The target was an SH3 domain-containing protein from Streptomyces.

Target sequence: MSAADAPAQPFSIGPIWRDSNVRSGPSLESPVQKLLLPDDGVSYDALGWVTGDEVVEGENPKGVIISDIWFELAMGGWCSAVNFDQETVARVVAGH

Starting nanobody, numbered sequentially: EVQLVESGGGLVQPGGSLRLSCAASRFTFSDYYMYWVRQAPGKGLEWVSEINPDGSSTKYPDSVKGRFTISRDNAKNTLYLQMNSLRPEDTAVYYCAALKPLEGGYQPDSSFAYRGQGTLVTVSS

Structure prediction before any mutation:
Amino acid sequence: MSAADAPAQPFSIGPIWRDSNVRSGPSLESPVQKLLLPDDGVSYDALGWVTGDEVVEGENPKGVIISDIWFELAMGGWCSAVNFDQETVARVVAGH
Amino acid sequence: EVQLVESGGGLVQPGGSLRLSCAASRFTFSDYYMYWVRQAPGKGLEWVSEINPDGSSTKYPDSVKGRFTISRDNAKNTLYLQMNSLRPEDTAVYYCAALKPLEGGYQPDSSFAYRGQGTLVTVSS
Repeated sequence: MSAADAPAQPFSIGPIWRDSNVRSGPSLESPVQKLLLPDDGVSYDALGWVTGDEVVEGENPKGVIISDIWFELAMGGWCSAVNFDQETVARVVAGH
Repeated sequence: EVQLVESGGGLVQPGGSLRLSCAASRFTFSDYYMYWVRQAPGKGLEWVSEINPDGSSTKYPDSVKGRFTISRDNAKNTLYLQMNSLRPEDTAVYYCAALKPLEGGYQPDSSFAYRGQGTLVTVSS
């Protein structure tokens, strides 16, 4: 396994700005396992990110968010990046 | 089968204007939120504008606010984007897209039900 294939290092993401499904995969066809609710000061350990199904979020006060990025949570499951602060998403995606 | 067909793209000088159209067929156009989104070469999709089903509410990102105007004509099943004061950074393929509102309130994980093939806008001297 080359260094280019090594898993990304874990990182922290959150809090979420709205409720977020935790799915069994990075796909809208993957079953929802759990629902996370927004809680200030709560962050989640992520094992990494991948591109998956595109999600559109139209209720954010800052505008419409469109993203195909999904985070794998250390507690298990996958969340769409649209439910996180997009400046933070950009930073962790660029760094990992 | 559902169709969204964009038109009106082309080459325009900086500061110029273009009007894009999106002809919709084979779905109930007036039930949908409609969007213009764009994709510059090598970049992801960026939303450009949103309009609700009856046209009473519109949204724009700061990058286009005041220069772009979304409108719809539900009798003609057509969506429009008037683009003024165009800049080189507006160069992209522009797509119209449709999203049906969820009954009983918003649910997480929405996606576009339909998206057109796009029309190329190039802003260059």

Every structure and outcome here was computed, and none comes from a measurement.

## Candidate 1: P108T+S111L+F112V

P108T+S111L+F112V, all in the binder's CDR3 loop, made a far poorer predicted binder. P108 and S111 had only grazed the target, whereas F112 lay against target V56 and I66. Valine may have been too short for that hydrophobic patch, but the candidate had no reliable pose to check.

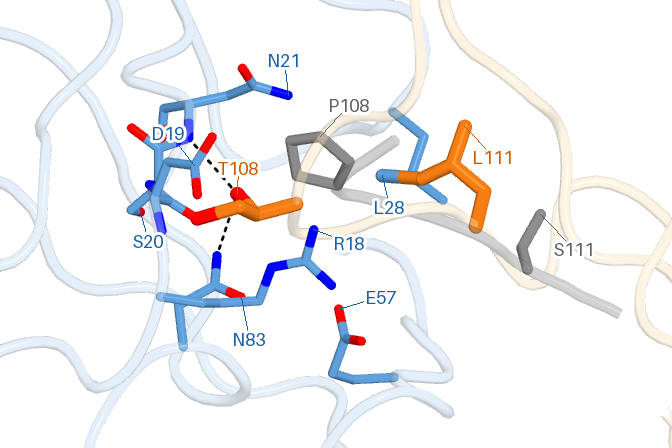
P108T+S111L near target R18, N21 and L28, with old side chains gray, new ones orange and target residues blue. Dashes in these pictures mark polar contacts in a single prediction; the description keeps to bonds found in a majority of the models.

## Candidate 2: E50L+Y106N+D109K

With E50L+Y106N+D109K, the nanobody was expected to be a much weaker binder. Originally, E50 in CDR2 touched target V64, Y106 lay against target R18, E57 and E59, and D109 formed a salt bridge with target R23. No convincing complex emerged. Lysine beside that arginine would plausibly be repelled, though any of the swaps could have contributed.

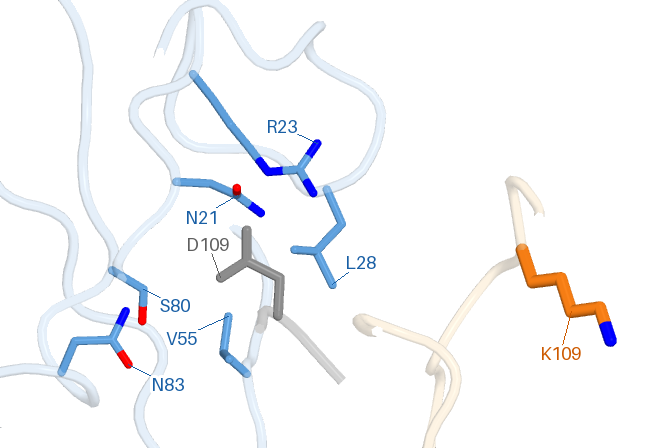
D109K laid onto the earlier pose, near target N21 and R23.

## Candidate 3: D109N+S110F+F112T

D109N+S110F+F112T gave a far poorer predicted binder, with no dependable pose. It removed the charge facing target R23 and the ring covering target V56 and I66. It also added bulk at binder position 110, whose backbone had hydrogen-bonded to that of target V56. The starting design remained the incumbent.

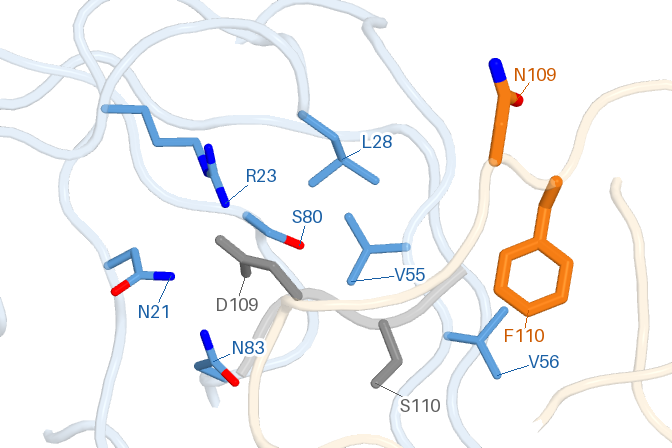
D109N+S110F laid onto the earlier pose, near target R23 and V56.

## Candidate 4: Q107L+P108H+S111R

Q107L+P108H+S111R was expected to be a stronger binder and became the incumbent. Residues that had only skimmed the target gave way to ones that engaged it. L107 settled against target G58 and E59, hydrogen-bonding to them through its backbone, while H108 hydrogen-bonded to target R18.

R111 lay along target L28 and formed salt bridges with target E29 and D53. Arginine suits such a site, with a hydrocarbon stem for the leucine and a positive tip for the acids. The gain, however, belonged to the swaps as a set.

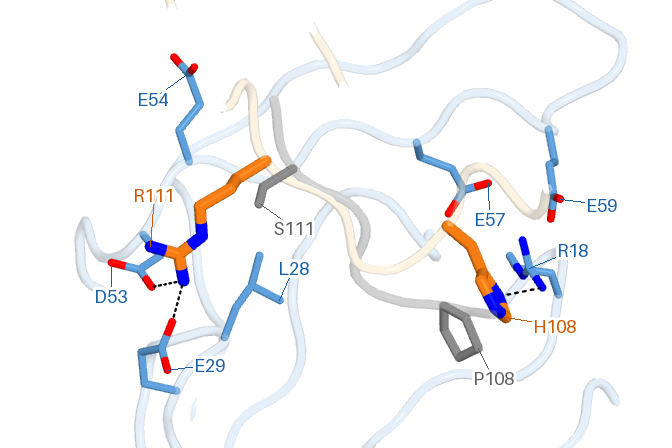
P108H+S111R among target R18, L28, E29 and D53.

## Candidate 5: L99V+D109W

L99V+D109W produced a much poorer predicted binder that could not be placed reliably. L99V shortened a CDR3 side chain resting on target V56. D109W put a large neutral ring where a small acid had bonded to target N21 and R23, probably a mismatch for that polar site.

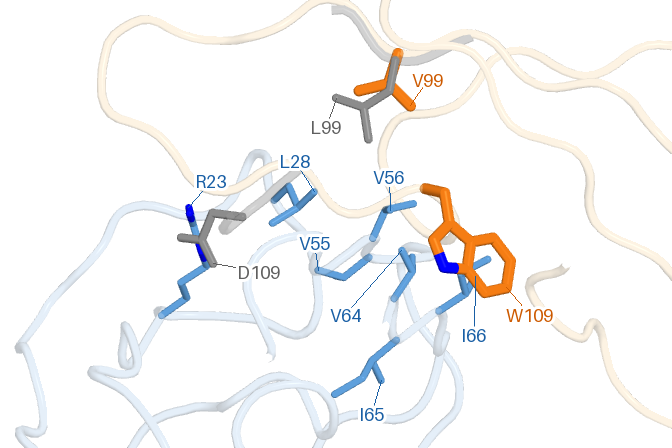
L99V+D109W laid onto the earlier pose, near target R23, L28 and V56.

## Candidate 6: Y106V+D109S

Y106V+D109S was expected to be a weaker binder. V106 kept little of the tyrosine's contact with target E59. S109 found a hydrogen bond to target E57 but gave up the aspartate's links to target N21, R23 and L28, apparently an unequal trade.

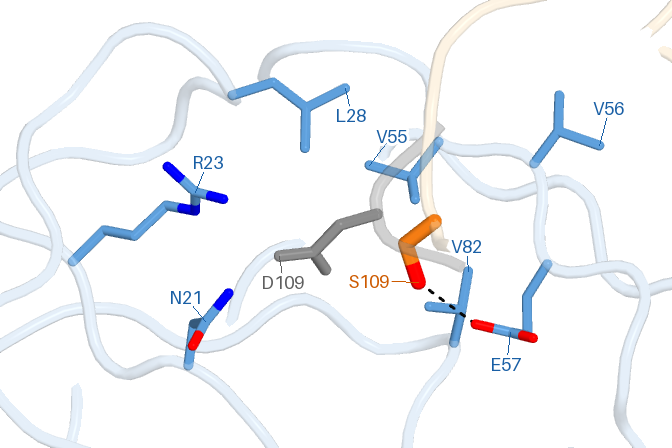
D109S near target N21, R23 and E57.

## Candidate 7: L107H+S110F+R111L

L107H+S110F+R111L was a far poorer predicted binder, and its placement was uncertain. Leucine at 111 could not keep the salt bridges to target E29 and D53. The new rings at 107 and 110 may also have disturbed backbone pairing with target G58 and V56.

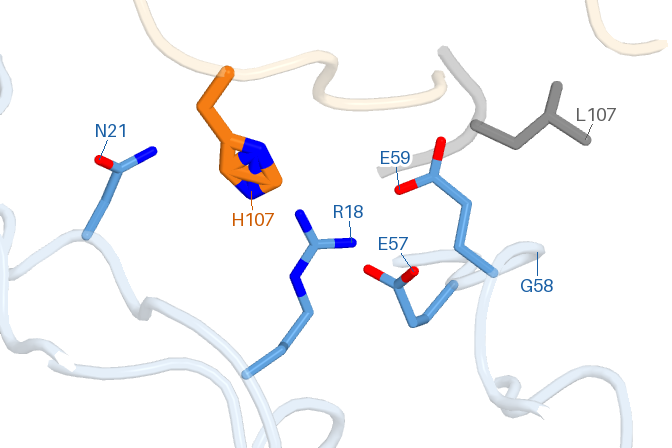
L107H laid onto the earlier pose, near target G58 and E59.

## Candidate 8: L107N

L107N alone made a poorer predicted binder. Leucine's backbone hydrogen bonds to target G58 and E59 disappeared, and asparagine merely brushed target V56, E57 and E59. Both residues have the same backbone atoms, so the leucine side chain probably helped hold them in bonding position.

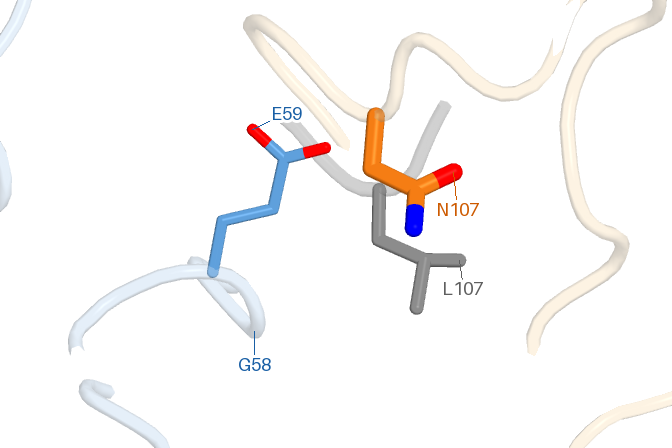
L107N beside target G58 and E59.

## Candidate 9: H108I+R111L

H108I+R111L was expected to be a much weaker binder. Hydrocarbon side chains could reproduce neither H108's hydrogen bond to target R18 nor R111's salt bridges to target E29 and D53. Either loss could have mattered, and there was no trustworthy pose to inspect.

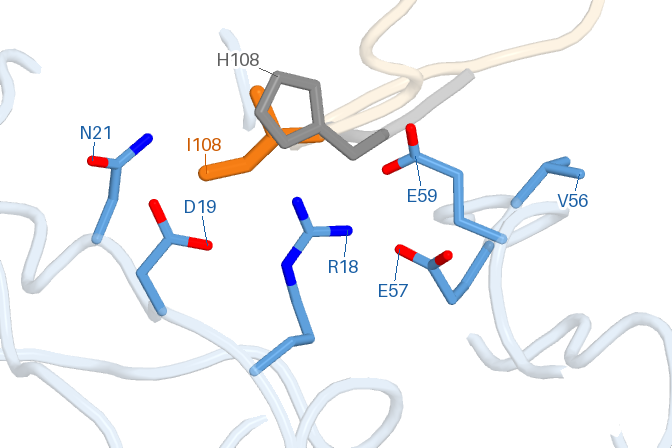
H108I near target R18, D19 and E57.

## Candidate 10: K59N+Y106N+R111L

K59N+Y106N+R111L yielded a far poorer predicted binder with no settled pose. Binder K59, in CDR2, had hydrogen-bonded to the backbone of target G58, and Y106 had leaned on target E59. Losing R111's charge was again a suspect, though again mixed with other changes.

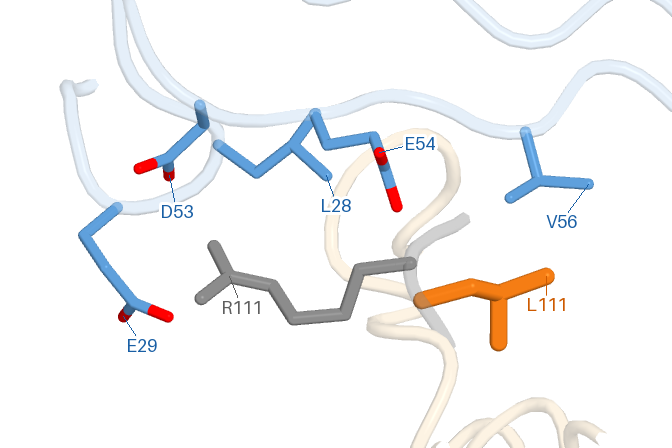
R111L laid onto the earlier pose, near target L28, E29 and D53.

## Candidate 11: N52D+S110V

N52D+S110V was a better predicted binder and took over as incumbent. V110 kept serine's backbone hydrogen bond with target V56 and added packing against it. Valine favors extended backbones, which may suit pairing with this target strand. Binder H108 also gained a hydrogen bond to target E57. Position 52 in CDR2 made no steady target contact before or after, so valine offered the more visible explanation, but neither swap was tried alone.

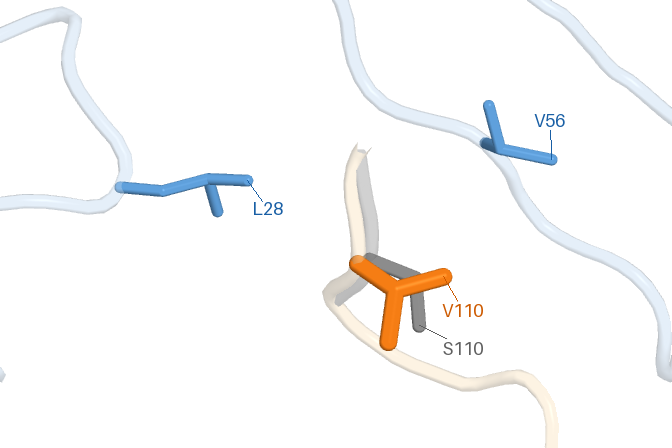
S110V beside target L28 and V56.

## Candidate 12: L99V+H108R+F112N

With L99V+H108R+F112N, a much weaker binder was expected, and no credible pose emerged. The swaps at 99 and 112 cut back the hydrophobic side chains covering target V56 and I66. H108R replaced a hydrogen-bond partner of target R18 and E57 with a positive charge that R18 might repel.

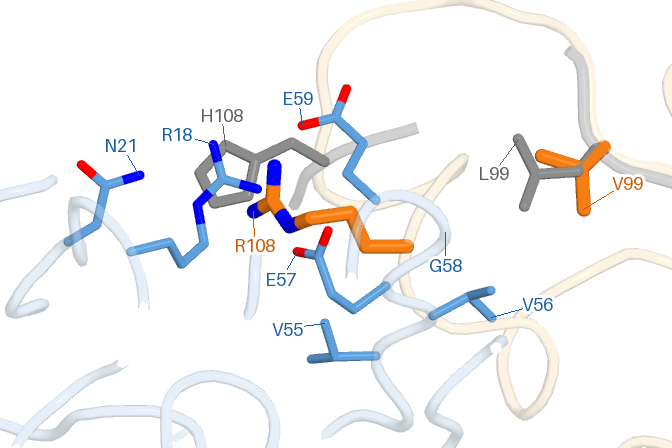
L99V+H108R laid onto the earlier pose, near target R18, V56 and E57.

## Candidate 13: L107Q+R111S

L107Q+R111S, restoring two starting residues, gave a poorer predicted binder. Q107's backbone hydrogen-bonded to target R18 and E59 but no longer paired with target G58, and S111 lost the salt bridges. Binder H108 also lost its bond to target E57, and V110 its packing against target V56, suggesting that these loop residues supported one another.

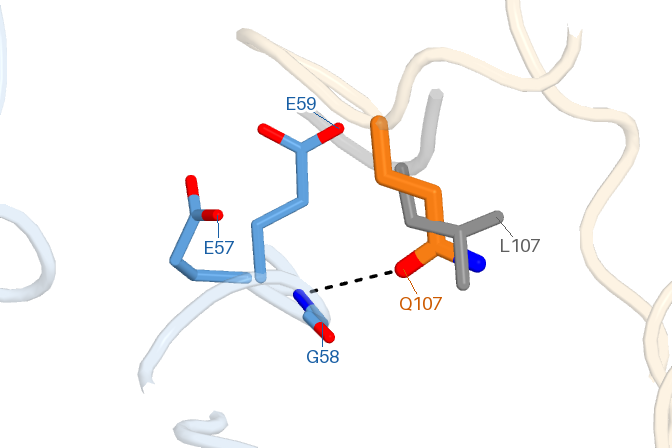
L107Q beside target E57, G58 and E59.

## Candidate 14: R111Y

R111Y by itself was expected to be a far weaker binder. Tyrosine still touched target L28 and hydrogen-bonded to target D53, but the salt bridges with target E29 and D53 were gone. Positive charge therefore seemed important. The ring may have carried an extra cost, since the preceding candidate, with serine here, suffered less.

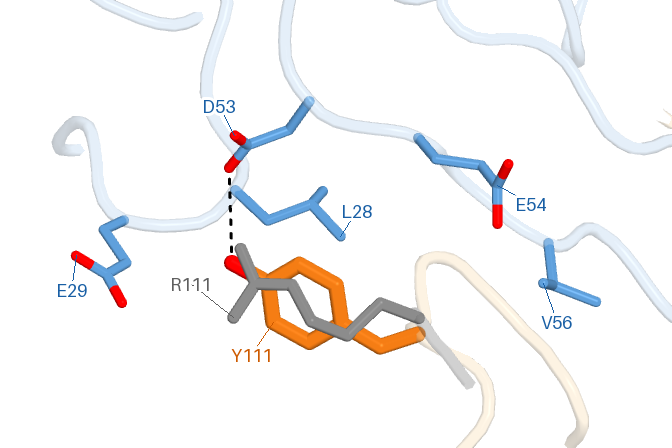
R111Y among target L28, E29 and D53.

## Candidate 15: D109E

D109E made a better predicted binder, the new incumbent. Glutamate kept the salt bridge to target R23 and the hydrogen bond to target N21. It added a hydrogen bond to target N83, packing against target N21 and V55, and a bond from its backbone to target E57. The same charge on a side chain one carbon longer apparently fitted better, even though binder K59 lost its bond to target G58.

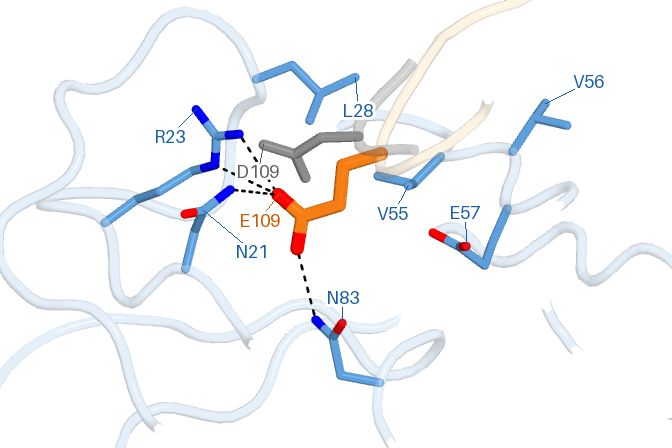
D109E among target N21, R23, V55 and N83.

## Candidate 16: L107I+F112M

L107I+F112M was a comparable predicted binder, so the incumbent stayed. Isoleucine preserved leucine's contacts with target G58 and E59, while methionine covered target V56 but not I66. Binder K59 regained its bond to target G58, and V110 lost its packing against target V56. Similar hydrophobic residues seemed tolerated, at least together.

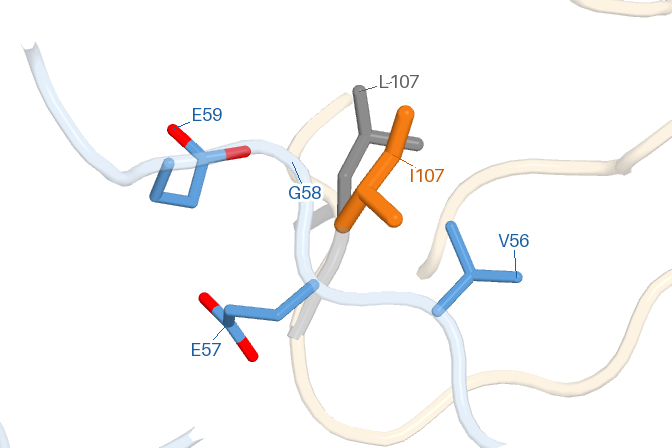
L107I beside target E57, G58 and E59.

## Candidate 17: Y35E+L107Y

Y35E+L107Y was expected to be a weaker binder. In CDR1, Y35 had rested against target V64, a nonpolar residue that glutamate hardly reached. Y107 kept the backbone pairing with target G58 and touched target E57, but lost the bond to target E59. Either swap could have been responsible.

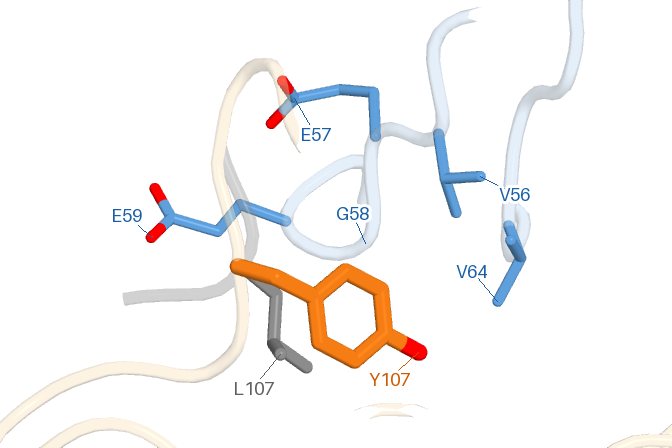
L107Y near target E57, G58 and E59.

## The resulting design

Candidate 15 was the best overall, a far better predicted binder than the start, with a confidently modelled interface. It carried N52D+Q107L+P108H+D109E+S110V+S111R.

Final sequence: EVQLVESGGGLVQPGGSLRLSCAASRFTFSDYYMYWVRQAPGKGLEWVSEIDPDGSSTKYPDSVKGRFTISRDNAKNTLYLQMNSLRPEDTAVYYCAALKPLEGGYLHEVRFAYRGQGTLVTVSS

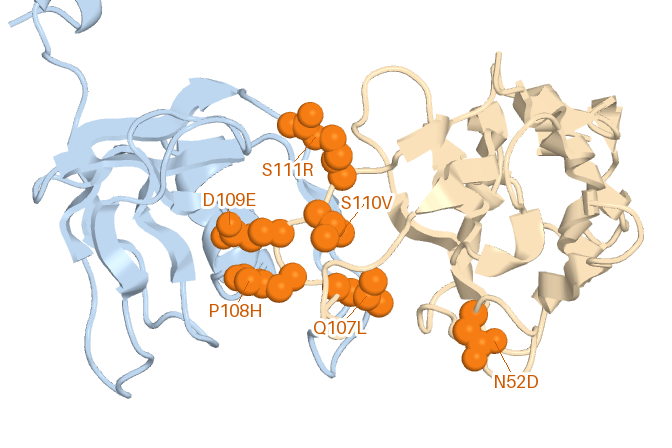
The final complex, with the target pale blue, the binder pale orange and changed side chains as orange spheres.

## What this target wants

The predictions favored a CDR3 whose residues 107 to 112 ran along target V56 to E59, held by backbone hydrogen bonds. Single swaps gave the clearest preferences: glutamate at 109 for target R23, N21 and N83; arginine at 111 for target E29 and D53; and leucine over asparagine at 107, against target G58.

Combined swaps suggested histidine at 108 for target R18 and E57, valine at 110 for target V56, and a large hydrophobic residue at 112. Around these, binder Y35, V37, L45, W47 and L99 covered the patch formed by target V56, V64 and I66, while framework R115 paired with target E54.

The predictions disfavored designs that removed the charge at 109 or 111, placed a polar side chain at 107 or phenylalanine at 110, or cut 99 or 112 down to small residues, although several of those changes were seen only in combination.